Scientist: The target is a carbohydrate-binding protein from Actinomadura, and the starting design is a nanobody. Each chain is numbered straight through from its first residue.

Target sequence: MAGASGSWLKFADAALGSSTGRVTARVAGTSATTIEVRLDRPDGPRAGTLTVPSTADDYTYKEITAPLTGARGDRDVYLVFKGETRLSTLSLTP

Starting design sequence: DVQLVESGGGLVQPGGSLRLSCAYSGSSFRLYRVDWYRQAPGKERELVAGIYSRDPTYADSTNYADSVKGRFTISRDSAKNTVYLQMNSLKPEDTAVYYCNALLAGSLTARAYWGQGTQVTVSS

Structure prediction before any mutation:
Amino acid sequence: MAGASGSWLKFADAALGSSTGRVTARVAGTSATTIEVRLDRPDGPRAGTLTVPSTADDYTYKEITAPLTGARGDRDVYLVFKGETRLSTLSLTP
Amino acid sequence: DVQLVESGGGLVQPGGSLRLSCAYSGSSFRLYRVDWYRQAPGKERELVAGIYSRDPTYADSTNYADSVKGRFTISRDSAKNTVYLQMNSLKPEDTAVYYCNALLAGSLTARAYWGQGTQVTVSS
């Protein structure tokens, strides 16, 4: 799954609990980029940033992870793509 | 569990049309994005078209490979949990197995799923 620059995925009313401490994703793509984790709005408070490496091709996946801060309660959570990348899984975990 | 099922493939003459369907099931998931890919024998799987929605207040966004622009149209029927690929003006070069790839989300996870594929053959 490829994400275009400036697009996002939304988890509406995500139940983050007392703390959701990490974001983990499996990604592929030939250009390095980032995915920002934003709360409440696509331009809202940034809880974390995934550093997305380039991979050998669009079908070679790597697992990446990043810490989150301030991710608690019931919140809309936005994953904002800053470039093209392919996403096979993504999870928010304690 | 989630299932994606492609259908609508078949044999068609050059210049003909087919409509592919990608139907998904899974009552607790929201659809974020569907891409159609194709793979001809001996070639790498390539992206053909994609459709995604940011949220309920935005119209769906689409993209297309240059080789299919103007001939293929991707669309979504949310009531039927189905994404379509309308393929017009088909050429022998469009012959391939077509796969849908859907990014579906639960409450704290998102996962891309692949269908098993549907064969499209354009034969003169």

How does the starting design sit?

Colleague: Its third loop, CDR3, runs along the target's strand from Ser88 to Leu92. The backbones of the binder's Leu108, Ala110 and Ala112 hydrogen-bond with the target's Leu92, Leu90 and Ser88. CDR1 and CDR2 cover the target's first residues: binder Tyr32 rests against Leu9, Asp35 against Met1, and Tyr58 against Trp8. All of this, poses and rankings alike, comes from computed structures and not from experiments, so "ranks better" means better predicted binding.

Scientist: The first design pairs aspartate 35 to glutamate in CDR1 with arginine 54 to proline in CDR2. How does it compare with the start?

Colleague: It ranks better, so both edits carry forward. Asp35 only touches the target's Met1; Glu35 still does, and its side chain also hydrogen-bonds to Met1's backbone. Arg54 gives up a hydrogen bond to Gly6's backbone and its contact with Trp8, while Pro54 sits against Leu9 and its backbone bonds with that of Lys10. Glutamate's longer side chain may help it reach Met1, but the two edits' shares can't be separated.

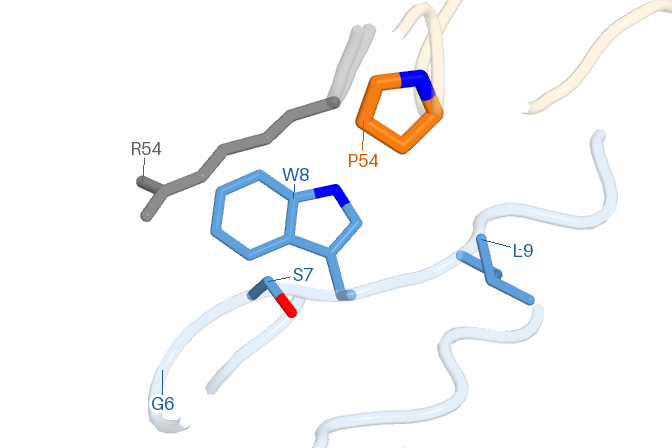
Close-up of arginine 54 to proline, with the old side chain gray, the new one orange, and the target's Gly6, Ser7, Trp8 and Leu9 blue. Dashes in these pictures mark polar contacts in a single prediction; the text counts only contacts that most of the models share.

Scientist: Now alanine 112 to histidine, near the end of CDR3. What happens there?

Colleague: This design ranks far worse, and the current lead stays. In the lead, Ala112 lies against the target's Ser88 and shares a backbone hydrogen bond with it. With His112 the prediction settles on no trustworthy placement, so new contacts can't be read. Histidine is much bulkier than alanine, and lack of room is a plausible reason.

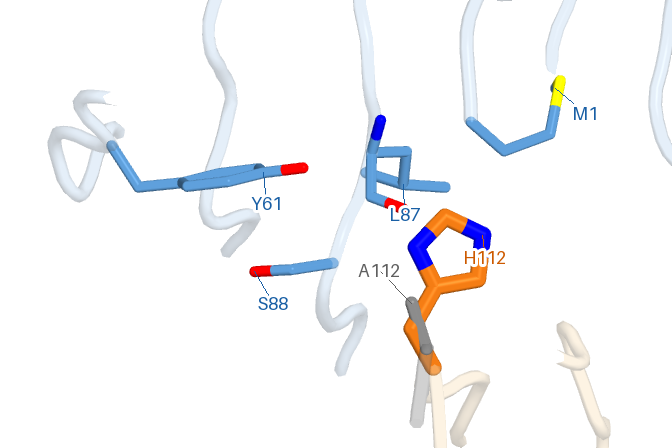
Close-up of alanine 112 to histidine, with the target's Met1, Tyr61, Leu87 and Ser88.

Scientist: And alanine 112 to phenylalanine, at the same spot but without the polar ring?

Colleague: Far worse again, so Ala112 remains. The placement is just as uncertain, and the contacts with the target's Ser88 can't be relied on. One ring is polar and the other is not, which makes size the likelier common problem.

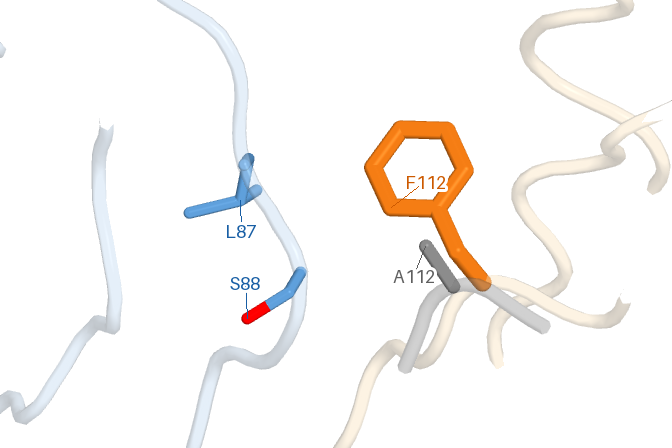
Close-up of alanine 112 to phenylalanine, with the target's Leu87 and Ser88.

Scientist: Back to CDR1: tyrosine 32 to phenylalanine, which removes just a hydroxyl. Does that matter?

Colleague: It ranks better and becomes the current lead. Tyr32 touches the target's Leu9, Lys10 and Phe11 and hydrogen-bonds to Lys10's backbone. Phe32 loses that bond but keeps all three neighbours. Perhaps a purely nonpolar ring simply suits Leu9 and Phe11 better. The binder's Arg33 also picks up a contact with Met1.

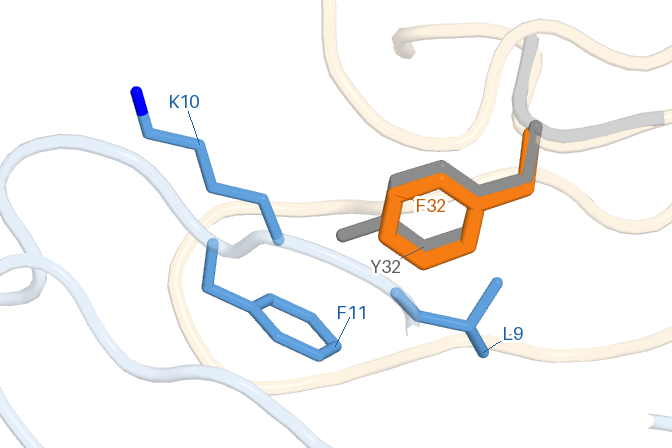
Close-up of tyrosine 32 to phenylalanine, with the target's Leu9, Lys10 and Phe11.

Scientist: Arginine 111 to glycine, in CDR3, strips off a whole side chain. How does it fare?

Colleague: Far worse; the lead keeps Arg111. That arginine lies against the target's Thr89, whereas Gly111 only grazes Ser88 and Thr89. The likely cost is the lost side-chain contact. Arg33's contact with Met1 goes too.

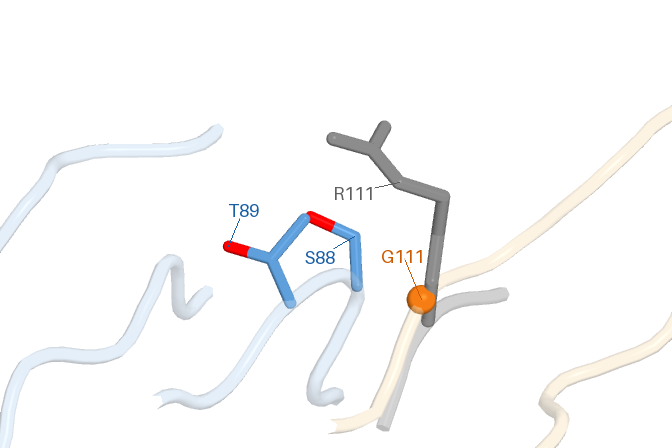
Close-up of arginine 111 to glycine, with the target's Ser88 and Thr89.

Scientist: Two CDR3 edits together: serine 107 to threonine and alanine 110 to valine. Better or worse than the lead?

Colleague: Worse, and neither is kept. Ser107 has only a light touch on the target's Phe11 and Ala14, and Thr107 holds no lasting contact. Val110 keeps the backbone hydrogen bond with Leu90 and even gains Phe11. Elsewhere, the binder's Asp55 loses its hydrogen bond to Trp8. That loss may contribute, but the pair can't be untangled.

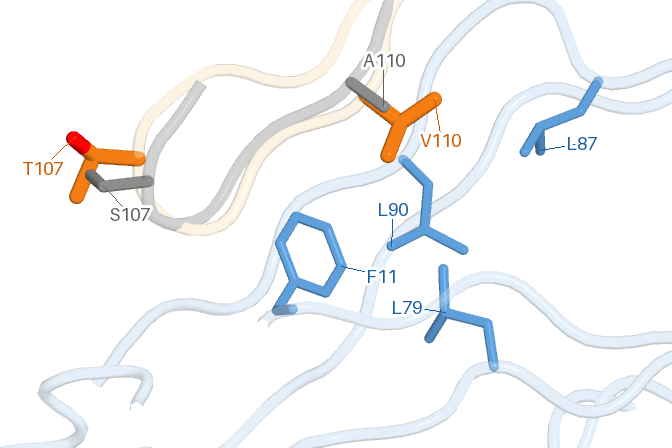
Close-up of alanine 110 to valine and serine 107 to threonine, with the target's Phe11, Leu79, Leu87 and Leu90.

Scientist: Another CDR3 pair: serine 107 to aspartate with leucine 108 to isoleucine. Where does that land?

Colleague: Far worse, so the lead is unchanged. Leu108 normally nestles against the target's Ala14 and Leu92 and pairs with Leu92 through its backbone. In this design neither edited residue has a dependable position, and the contacts can't show which edit is to blame.

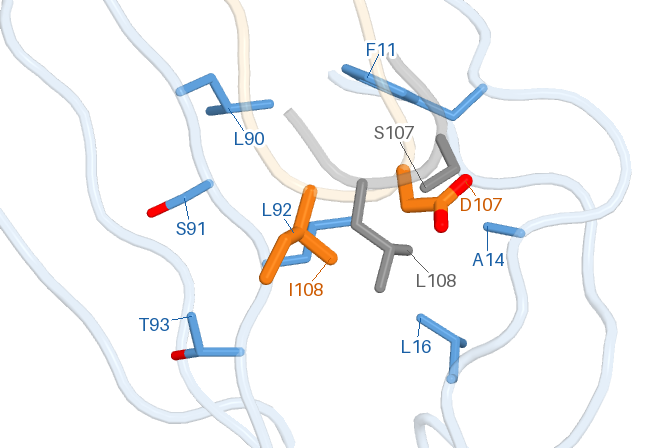
Close-up of leucine 108 to isoleucine and serine 107 to aspartate, the variant laid onto the earlier design's pose, with the target's Phe11, Ala14, Leu16, Leu90, Ser91, Leu92 and Thr93.

Scientist: What about arginine 30 to tryptophan, in CDR1?

Colleague: It ranks about level with the lead, which stays as it is. Arg30's side chain hydrogen-bonds to the backbone of the target's Lys10, and Trp30 finds no lasting contact. CDR3's Ala105 gains Phe11, which may offset some of the loss.

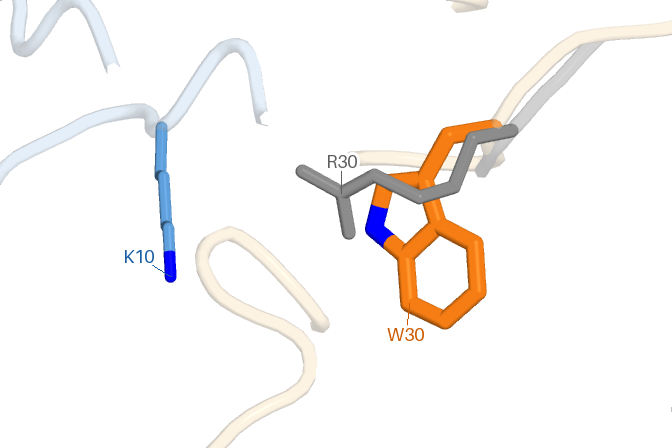
Close-up of arginine 30 to tryptophan, with the target's Lys10.

Scientist: Then arginine 30 to methionine, at the same position?

Colleague: This one ranks far worse, and Arg30 stays. Met30 also lacks a lasting contact, so the missing Lys10 bond can't be the whole story. Here, unlike with Trp30, Pro54 loses both Leu9 and its backbone bond with Lys10, and Asp55 swaps its hydrogen bond from Trp8 to Tyr78. That wider disturbance fits the drop, though why methionine brings it on is unclear.

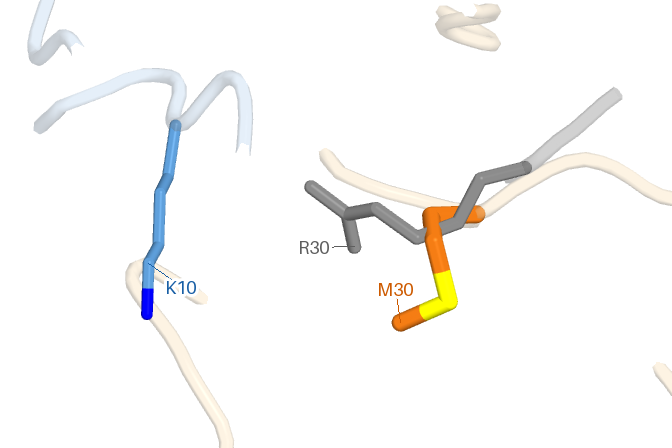
Close-up of arginine 30 to methionine, with the target's Lys10.

Scientist: Next, arginine 30 to glutamate together with leucine 103 to methionine in CDR3. How do they do?

Colleague: Worse, so neither carries forward. Glu30 just skims the target's Ala12. Met103 trades Met1 and Leu9 for Leu87 and Thr89. Pro54's backbone bond with Lys10 disappears, as do Asp55's bond to Trp8 and binder Tyr37's bond to Arg86. Those losses may outweigh the new contacts, but neither edit can be singled out.

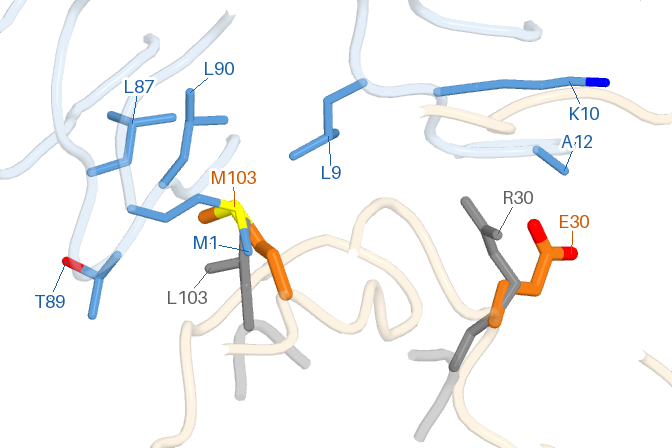
Close-up of leucine 103 to methionine and arginine 30 to glutamate, with the target's Met1, Leu9, Lys10, Ala12, Leu87, Thr89 and Leu90.

Scientist: In CDR2, aspartate 55 to tyrosine swaps a charge for a large ring. What does that do?

Colleague: It ranks worse, and Asp55 stays. Asp55 hydrogen-bonds to the target's Trp8 and forms a salt bridge with Lys10. Tyr55 still rests against Trp8 but has no negative charge to offer the lysine, a likely reason for the drop.

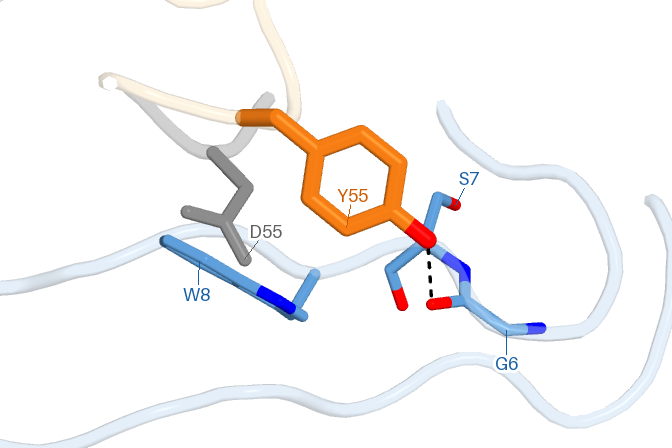
Close-up of aspartate 55 to tyrosine, the old binder laid onto the new pose, with the target's Gly6, Ser7 and Trp8.

Scientist: Arginine 33 to tyrosine, in CDR1. Does removing a charge hurt here as well?

Colleague: No, it ranks better and becomes the current lead. Arg33 touches the target's Met1 but sits close to Arg86, another positive charge. Tyr33 probably gains by ending that repulsion. It also touches Met1 and Ala2, and its side chain hydrogen-bonds to their backbones.

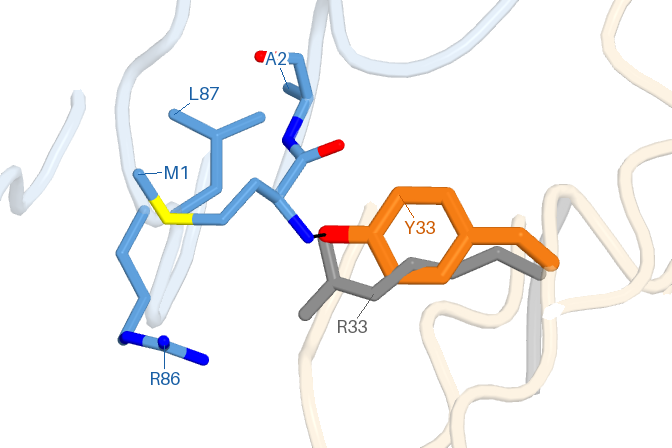
Close-up of arginine 33 to tyrosine, with the target's Met1, Ala2, Arg86 and Leu87.

Scientist: Serine 107 to glutamate, then, on its own?

Colleague: About level, so the lead keeps Ser107. Both residues make only fleeting contact with the target's Phe11 and Ala14, and Glu107 adds a brush with Ala15. A residue this loosely engaged probably has little influence.

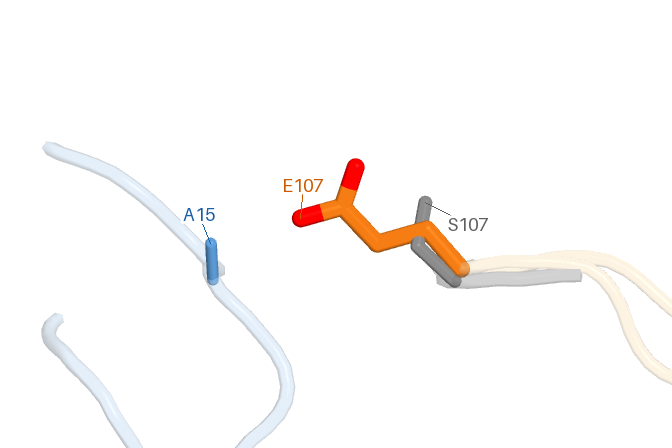
Close-up of serine 107 to glutamate, with the target's Ala15.

Scientist: Glutamate 35 to alanine, paired with arginine 111 to isoleucine?

Colleague: Far worse; both originals stay. Alanine cannot replace Glu35's side-chain hydrogen bond to Met1's backbone, and Arg111's contact with Thr89 is also at stake. Neither new residue is placed reliably, so the blame can't be divided.

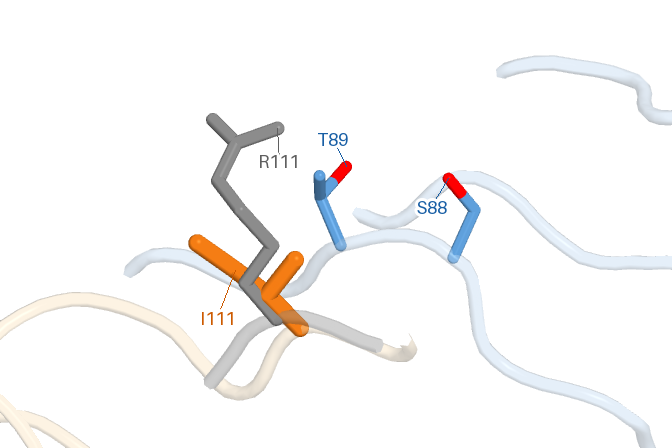
Close-up of arginine 111 to isoleucine, the variant laid onto the earlier design's pose, with the target's Ser88 and Thr89.

Scientist: Aspartate 55 to serine keeps a small polar group but drops the charge. How does it rank?

Colleague: Far worse, so Asp55 holds its place. Ser55 merely grazes the target's Trp8, and the salt bridge with Lys10 is gone, as it is with tyrosine. Arg30's bond to Lys10 and some of Tyr33's contacts with Met1 and Ala2 go as well. A new salt bridge from Glu35 to Arg86 doesn't rescue the ranking.

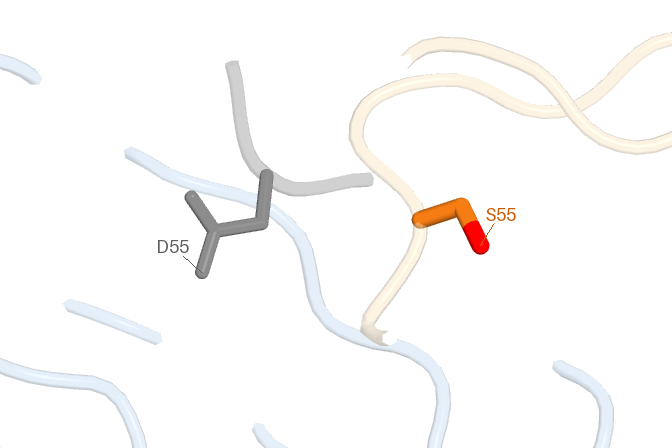
Close-up of aspartate 55 to serine, the old binder laid onto the new pose, with no target residue close enough to be drawn.

Scientist: And tyrosine 33 to tryptophan with proline 54 to phenylalanine?

Colleague: Far worse, and the lead stands. Trp33 spreads over the target's Met1, Ala2, Gly3, Leu9 and Phe81 but loses Tyr33's hydrogen bonds. Phe54 finds no lasting contact, giving up both Leu9 and the backbone bond with Lys10. The lost bonds may outweigh the broader contact, though the two edits remain entangled.

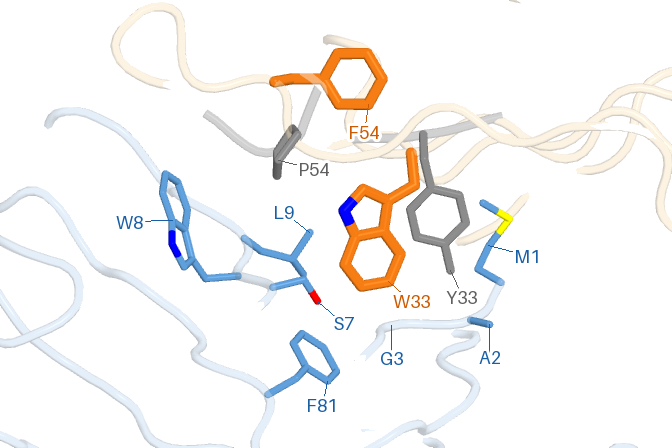
Close-up of tyrosine 33 to tryptophan and proline 54 to phenylalanine, with the target's Met1, Ala2, Gly3, Ser7, Trp8, Leu9 and Phe81.

Scientist: Which design finishes on top?

Colleague: The one carrying Phe32, Tyr33, Glu35 and Pro54. It ranks far better than the start, with a confidently predicted interface.

Final design sequence: DVQLVESGGGLVQPGGSLRLSCAYSGSSFRLFYVEWYRQAPGKERELVAGIYSPDPTYADSTNYADSVKGRFTISRDSAKNTVYLQMNSLKPEDTAVYYCNALLAGSLTARAYWGQGTQVTVSS

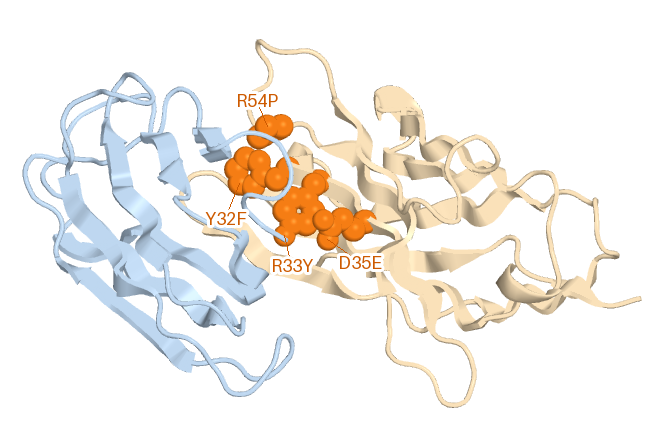
The whole final complex, with the target pale blue, the binder pale orange, and the side chains that differ from the start shown as orange spheres.

Scientist: So what does this target want from a binder?

Colleague: The predictions favor a CDR3 that pairs its backbone with the target's Ser88, Leu90 and Leu92. Position 112 should stay small, since both larger rings rank far worse, and position 111 should keep its arginine over glycine. Leu108 is best left alone, although isoleucine is tried only alongside another edit.

In CDR1, they favor a nonpolar ring at 32 against Leu9 and Phe11, and tyrosine at 33, away from a positive charge near Arg86. Glutamate at 35 and proline at 54 look favorable, but both are only ever changed with partners. Position 55 wants a negative charge for Lys10; tyrosine and serine both fall short. At 30, arginine is a sound choice: tryptophan matches it, while methionine falls far behind. Position 107 tolerates glutamate and seems to matter little.

The things to avoid are bulk at 112, a missing side chain at 111, and losing the charge at 55. Broader contact alone is no guarantee of a better predicted binder.